A binder for the N-terminal region of the initiation factor eIF-2B alpha subunit from Sulfurihydrogenibium azorense faces a problem of mixed chemistry. The site is a surface of strands and adjoining loops where hydrophobic side chains lie among amides, acids and lysines, so covering the former risks burying the latter without partners. A nanobody was changed stepwise against it, each mutant being made from and compared with the best so far, the working design. All structures and binding effects were computed from modelled interfaces, and none was measured. Residues are numbered sequentially along each chain.

Target sequence: MQIKTHLKIDNSLSGYPLSIEEGKTATVKLITDQRMVADEKGLIHGGFIFSAADYCAMITVNHPNVVLGSSEVKFLKPLKLGQNAIFQSQVLSQEGKKVMVKVVGYIEDTNGQFFEGMFKCYILDKHVLE

Starting nanobody: QVQLQESGGGLVQAGGSLRLSCAASGRTFNLFRMGWFRQAPGKEREFVATVFWLNGFTVYADFVKGRFTLSRDNAKNMVYLQMNSLKPEDTAVYYCGAVDIGISGDGDDYAHYWGQGTQVTVSS

Backbone model:
Amino acid sequence: MQIKTHLKIDNSLSGYPLSIEEGKTATVKLITDQRMVADEKGLIHGGFIFSAADYCAMITVNHPNVVLGSSEVKFLKPLKLGQNAIFQSQVLSQEGKKVMVKVVGYIEDTNGQFFEGMFKCYILDKHVLE
Amino acid sequence: QVQLQESGGGLVQAGGSLRLSCAASGRTFNLFRMGWFRQAPGKEREFVATVFWLNGFTVYADFVKGRFTLSRDNAKNMVYLQMNSLKPEDTAVYYCGAVDIGISGDGDDYAHYWGQGTQVTVSS
Repeated sequence: MQIKTHLKIDNSLSGYPLSIEEGKTATVKLITDQRMVADEKGLIHGGFIFSAADYCAMITVNHPNVVLGSSEVKFLKPLKLGQNAIFQSQVLSQEGKKVMVKVVGYIEDTNGQFFEGMFKCYILDKHVLE
Repeated sequence: QVQLQESGGGLVQAGGSLRLSCAASGRTFNLFRMGWFRQAPGKEREFVATVFWLNGFTVYADFVKGRFTLSRDNAKNMVYLQMNSLKPEDTAVYYCGAVDIGISGDGDDYAHYWGQGTQVTVSS
């Protein structure tokens, strides 16, 4: 399935798409690196975790004019430099141009869930900057 | 009600192979990750491999990559673990586990549903 949105994203910062079933589910992998570290102990900054989860939600909807309207997220466990994360999405509902997407994140080599979020997405008639 | 039933465990010599099977029933599994975990004596249960049912996306723990292959049969709701080049440190009870990605996590569980486990013993 071809990606139709967020075409200028830096996958090394916001994750690599591994699979997409448009309007249903997507899988994104975040490979942690030093640019994402928040402190001397190797804690990964939650902003990069959110970025990968949001990207997962955006490519799930996969419309050129999709935008995120709001989200509600939980950081259940820390992510540490050297761990990789897998994000998987599920479309919960669609009402016209509003699409609710749930995204869960788990640590690749332990299967431990560390993130979940609800992403309220909107498909606009034209690009949000127009 | 989700039920998971393992089979295929046993005693095997080092270097040998086993194939584990897990039969899943009780509901539609499209948005589940299903797979295998193991617990050696005196150790905590650890992740081995899972597959995302809808599209077949498979993840392996680093310590088993290259030796174990996870597969599934959608029509029969079966998950298989082909274990090759077995080592004594692979000795453990192997559990089939299922994760419903629709259930909110509390951070402690590796899976929401478990089978009873099947013993794998690798002799030197």

The first mutant was R33F+F57L. In CDR1, R33 had hydrogen-bonded to target Q88 and N111 and lain against target Y106, while F57 in CDR2 had covered target L18, T27 and I86. Predicted affinity decreased sharply. No reliable binding arrangement emerged, and the lost hydrogen bonds could not be separated from the smaller hydrophobic surface as causes.

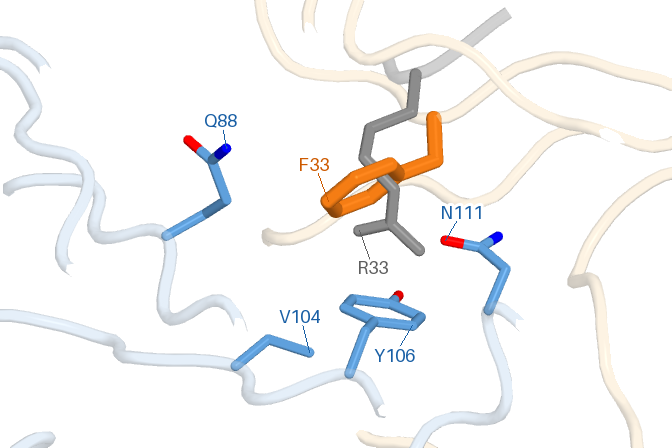
R33F beside target Q88, V104, Y106 and N111, with the old side chain gray, the new one orange and target residues blue. Throughout, dashed lines are the polar contacts of just the one model drawn; some don't hold up in repeat predictions, and the text doesn't count them.

S104A+Y110T altered CDR3, where S104 had hydrogen-bonded to target E116 and the Y110 backbone to target N111. The predicted effect was negative. The complex was too uncertain to interpret, although alanine lacks the hydroxyl that suits a carboxylate partner.

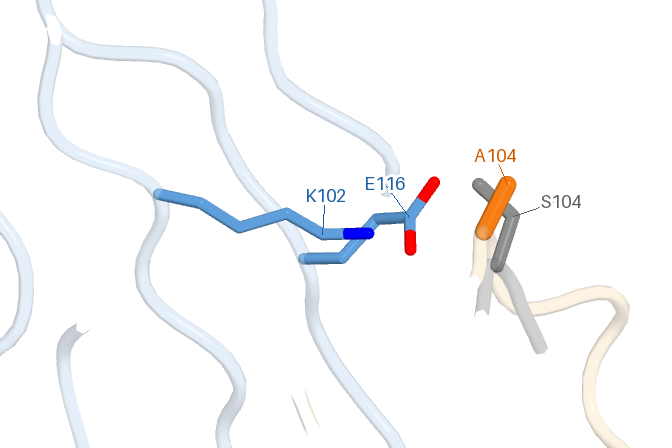
S104A with target K102 and E116.

V99Q replaced a CDR3 valine that only grazed target N111. It was predicted to strengthen binding greatly and became the working design. Glutamine hydrogen-bonded to target Y106 and Q113, and the nanobody shifted, bringing its F32 against target Q88 and V104. The longer, polar side chain apparently reached partners unavailable to valine.

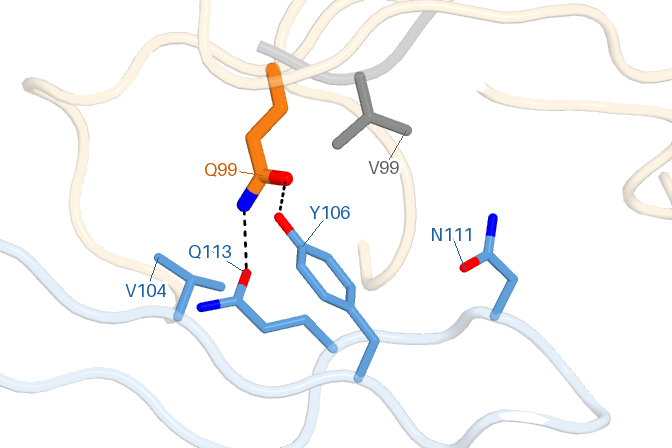
V99Q with target V104, Y106, N111 and Q113.

F52T exchanged a CDR2 ring that rested on target T25 and Q88. Predicted binding was greatly reduced, and the model found no dependable placement. Threonine was probably too small to supply the ring's broad contact.

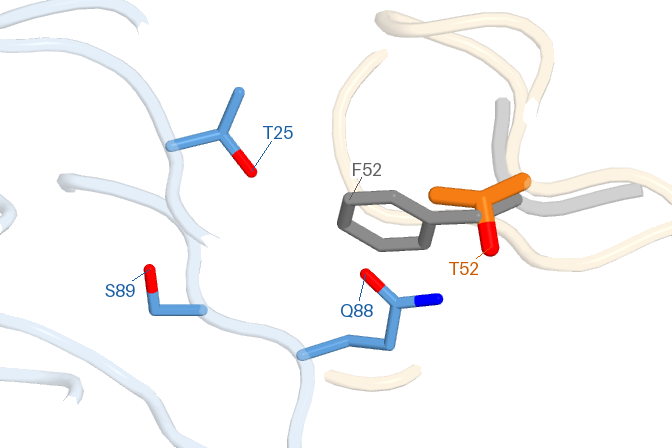
F52T overlaid on the working design's pose, with target T25, Q88 and S89.

Q99Y substituted the glutamine bonded to target Y106 and Q113. Predicted affinity decreased. Tyrosine merely brushed target Y106 and N111, suggesting that a rigid ring could not place its polar group as the flexible amide had.

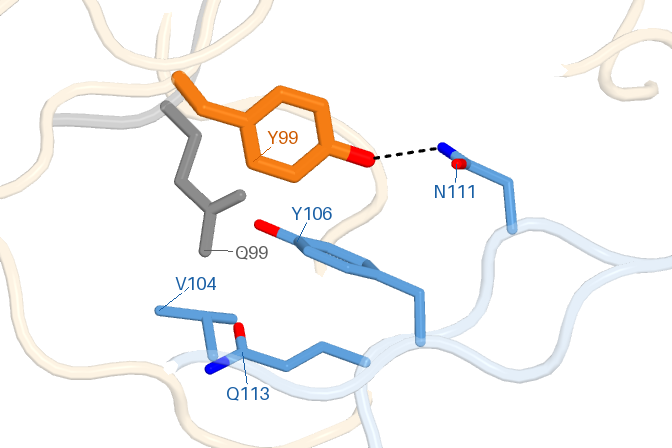
Q99Y with target V104, Y106, N111 and Q113.

In V59Q+I103K, the CDR2 valine had contacted target N111, and the CDR3 isoleucine had lightly touched target K102 and E116. The predicted effect was strongly negative, with no credible complex to inspect. Both changes replaced hydrophobic groups with polar ones, and either could have been responsible.

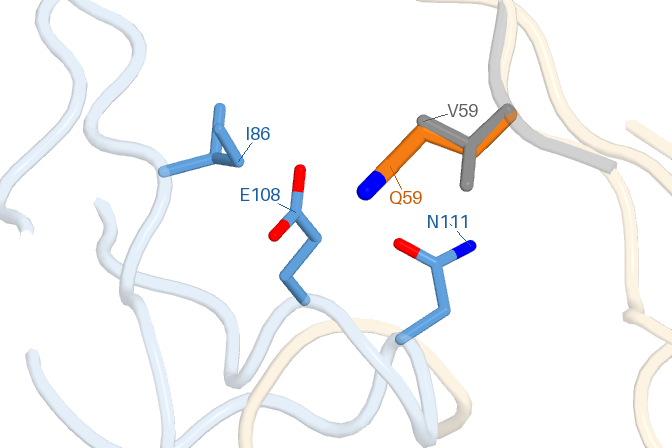
V59Q overlaid on the working design's pose, with target I86, E108 and N111.

L31F+F57Q changed a CDR1 leucine that skimmed target Q90 and the phenylalanine lying on target L18. The pair was predicted to weaken binding severely and left the docking unresolved. An amide is a poor partner for leucine, but neither replacement of F57 was tested alone.

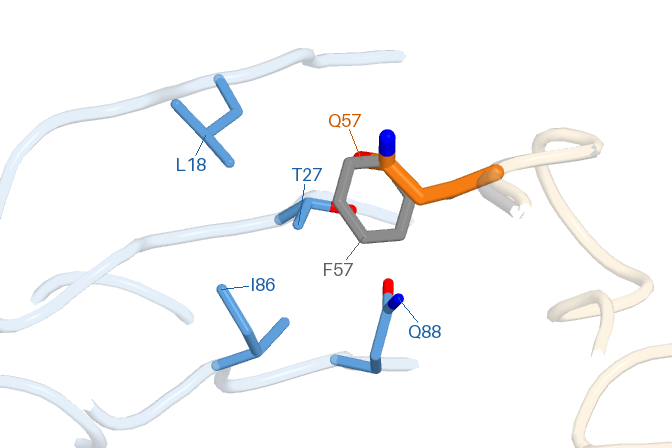
F57Q overlaid on the working design's pose, with target L18, T27, I86 and Q88.

R33E+D109S changed two charged residues. R33 had contacted target Y106 and hydrogen-bonded to target N111; D109 in CDR3 had a salt bridge to target K77 and a backbone bond to target Q113. Predicted affinity fell steeply. Without a trustworthy structure, this mutant could not distinguish the charge reversal from the loss of the bridge.

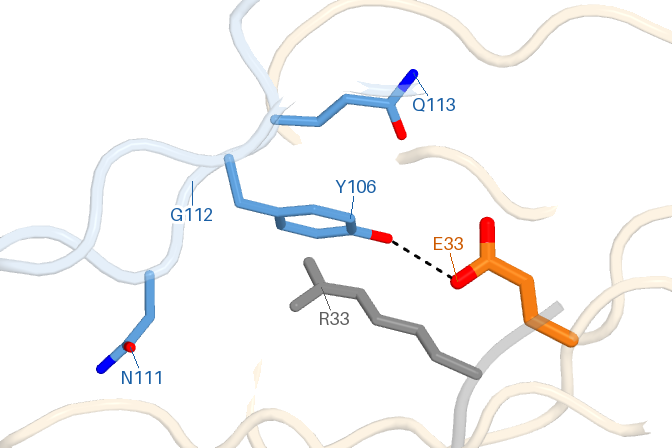
R33E with target Y106, N111, G112 and Q113.

S104Q lengthened the residue that now hydrogen-bonded to both target K74 and E116. Predicted binding was much reduced. Glutamine retained only the lysine, and nanobody Y110 lost its packing on target N111 and G112. The short hydroxyl, able to donate and accept at once, seemed better fitted between these opposite charges.

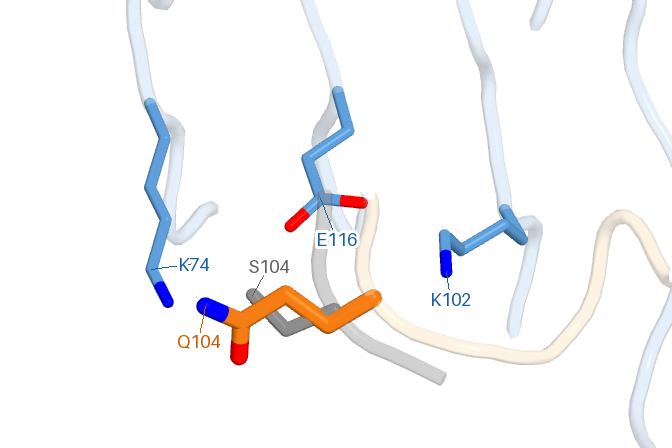
S104Q with target K74, K102 and E116.

Q99R put a cation in place of the amide linking target Y106 and Q113. The predicted effect was large and negative, and no convincing pose resulted. Together with valine and tyrosine, this suggested that the position needed glutamine's particular reach and neutral polarity.

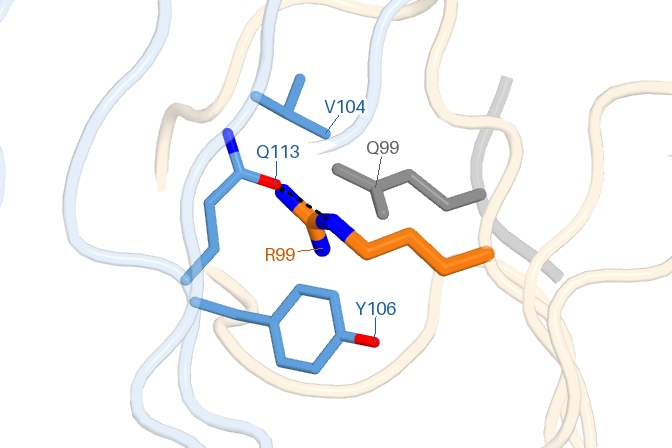
Q99R with target V104, Y106 and Q113.

R33A truncated the arginine that lay on target Y106 and hydrogen-bonded to target N111. Predicted binding was improved, and the change was kept. Alanine made no persistent contact, and several hydrogen bonds disappeared, including that from Q99 to target Q113. However, F52 gained packing on target I86 and Y106. Removing bulk may have let this ring settle, which would also fit the earlier results with the larger phenylalanine and glutamate, though both had accompanying changes.

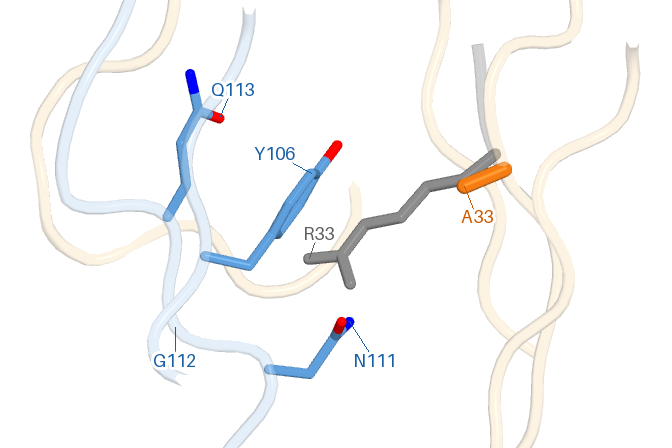
R33A with target Y106, N111, G112 and Q113.

F29S+D109S combined a CDR1 position lacking stable target contact with the aspartate that by now only grazed target Q113. Predicted affinity increased, making this the working design. S29 remained unengaged, whereas S109 hydrogen-bonded to target K77 and, backbone to backbone, to target Q113. Nearby, D106 gained a salt bridge and S104 a hydrogen bond to target K74, while Y110 bonded to target K77. A rearranged CDR3 was a plausible explanation, but neither change was isolated, and D109S had also appeared in the unfavorable pairing with R33E.

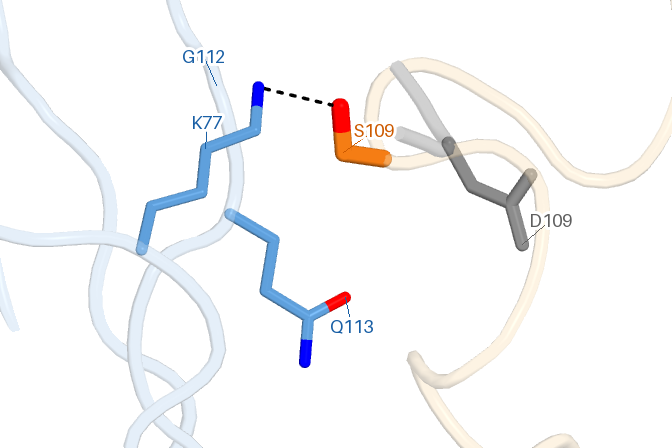
D109S with target K77, G112 and Q113.

D106L+Y110E replaced the aspartate paired with target K74 and the tyrosine that bonded to target K77 and covered target N111 and G112. This mutant was predicted to weaken binding. Leucine lay against target Q113, glutamate found no lasting partner, and S109 lost its hydrogen bonds. The new hydrophobic contact apparently did not repay the disrupted polar network.

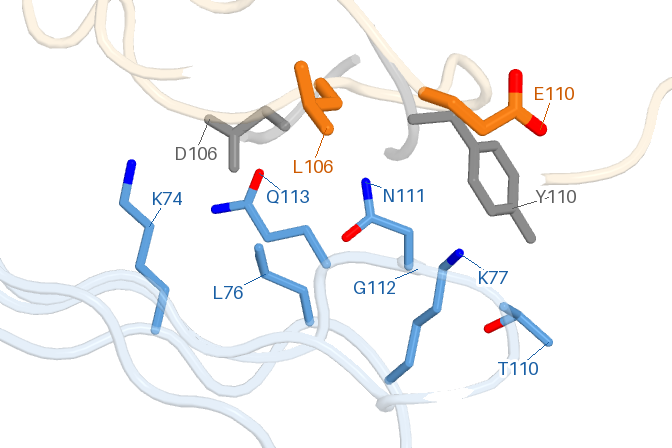
D106L+Y110E with target K74, L76, K77, T110, N111, G112 and Q113.

F52Y added a hydroxyl to the ring seated on target I86, Q88 and Y106. Predicted binding was reduced. Tyrosine gained a hydrogen bond to target N111, but both it and nanobody V59 lost contact with target I86. Satisfying the hydroxyl may have drawn the ring away from its hydrophobic support.

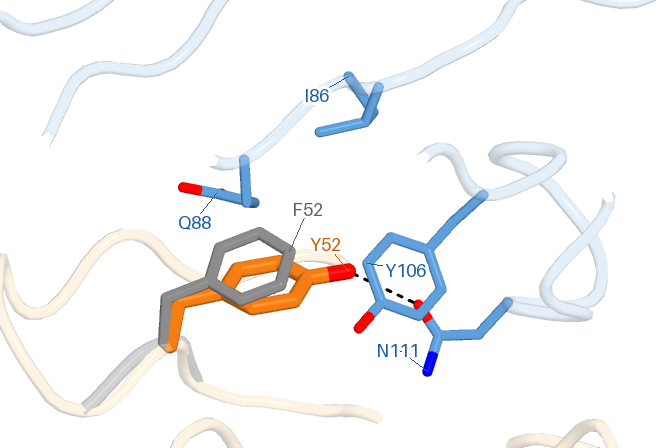
F52Y with target I86, Q88, Y106 and N111.

N55K changed a CDR2 asparagine that contacted target E21 and T25 and hydrogen-bonded to target T27 and Q88. Predicted affinity decreased greatly. Lysine made only glancing contacts, with no salt bridge to target E21, and CDR3 lost its bonds to target K74. The compact amide probably provided an anchor that the long amine could not reproduce.

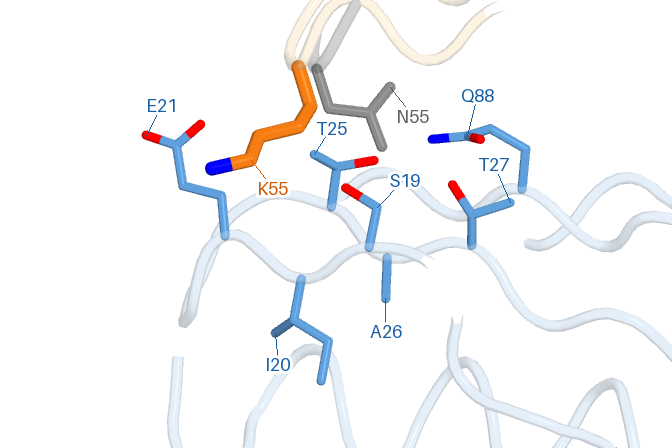
N55K with target S19, I20, E21, T25, A26, T27 and Q88.

T50L+G105P altered a CDR2 threonine resting on target N111 and a CDR3 glycine whose backbone bonded to target E116. The predicted effect was strongly negative. Leucine made little contact; proline lay against target L76, Q113 and E116 without the hydrogen bond, and the links to target K74 vanished. Proline's missing backbone NH and restricted geometry offered a likely reason, although T50L may have contributed.

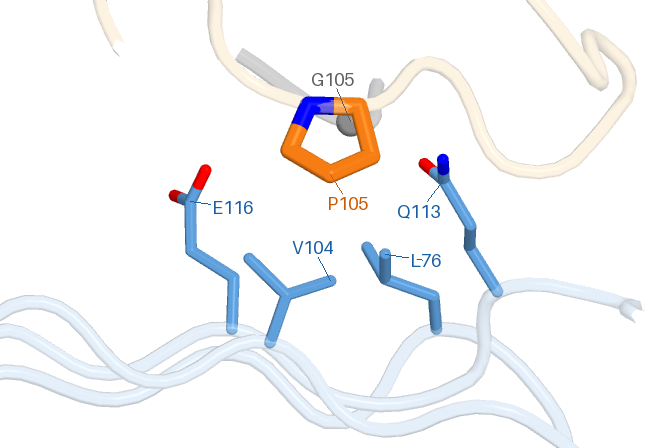
G105P with target L76, V104, Q113 and E116.

The best design overall carried F29S+R33A+V99Q+D109S. Its interface was modelled with confidence, and its predicted binding was greatly improved over the start.

Final nanobody: QVQLQESGGGLVQAGGSLRLSCAASGRTSNLFAMGWFRQAPGKEREFVATVFWLNGFTVYADFVKGRFTLSRDNAKNMVYLQMNSLKPEDTAVYYCGAQDIGISGDGDSYAHYWGQGTQVTVSS

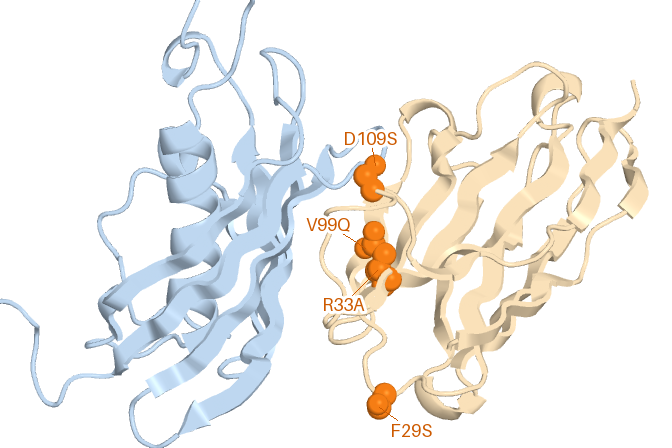
The whole final complex, with the target pale blue, the nanobody pale orange and side chains differing from the start as orange spheres.

For this target, the predictions favored hydrophobic packing on the strands, flanked by neutral hydrogen-bonding groups. Phenylalanine at nanobody position 52 covered target I86, Q88 and Y106, supported by F32 and F57, with a small residue preferred at 33. Asparagine at 55 suited target T27 and Q88, and glutamine at 99 suited target Y106. In CDR3, serine at 104 bridged target K74 and E116; on less direct evidence, G105, D106, S109 and Y110 completed the network around those residues and target K77. The predictions argued against shrinking or hydroxylating the ring at 52, placing long cations at 55 or 99, and lengthening the side chain at 104. An added hydrogen bond was not sufficient grounds for a change when it cost neighboring packing.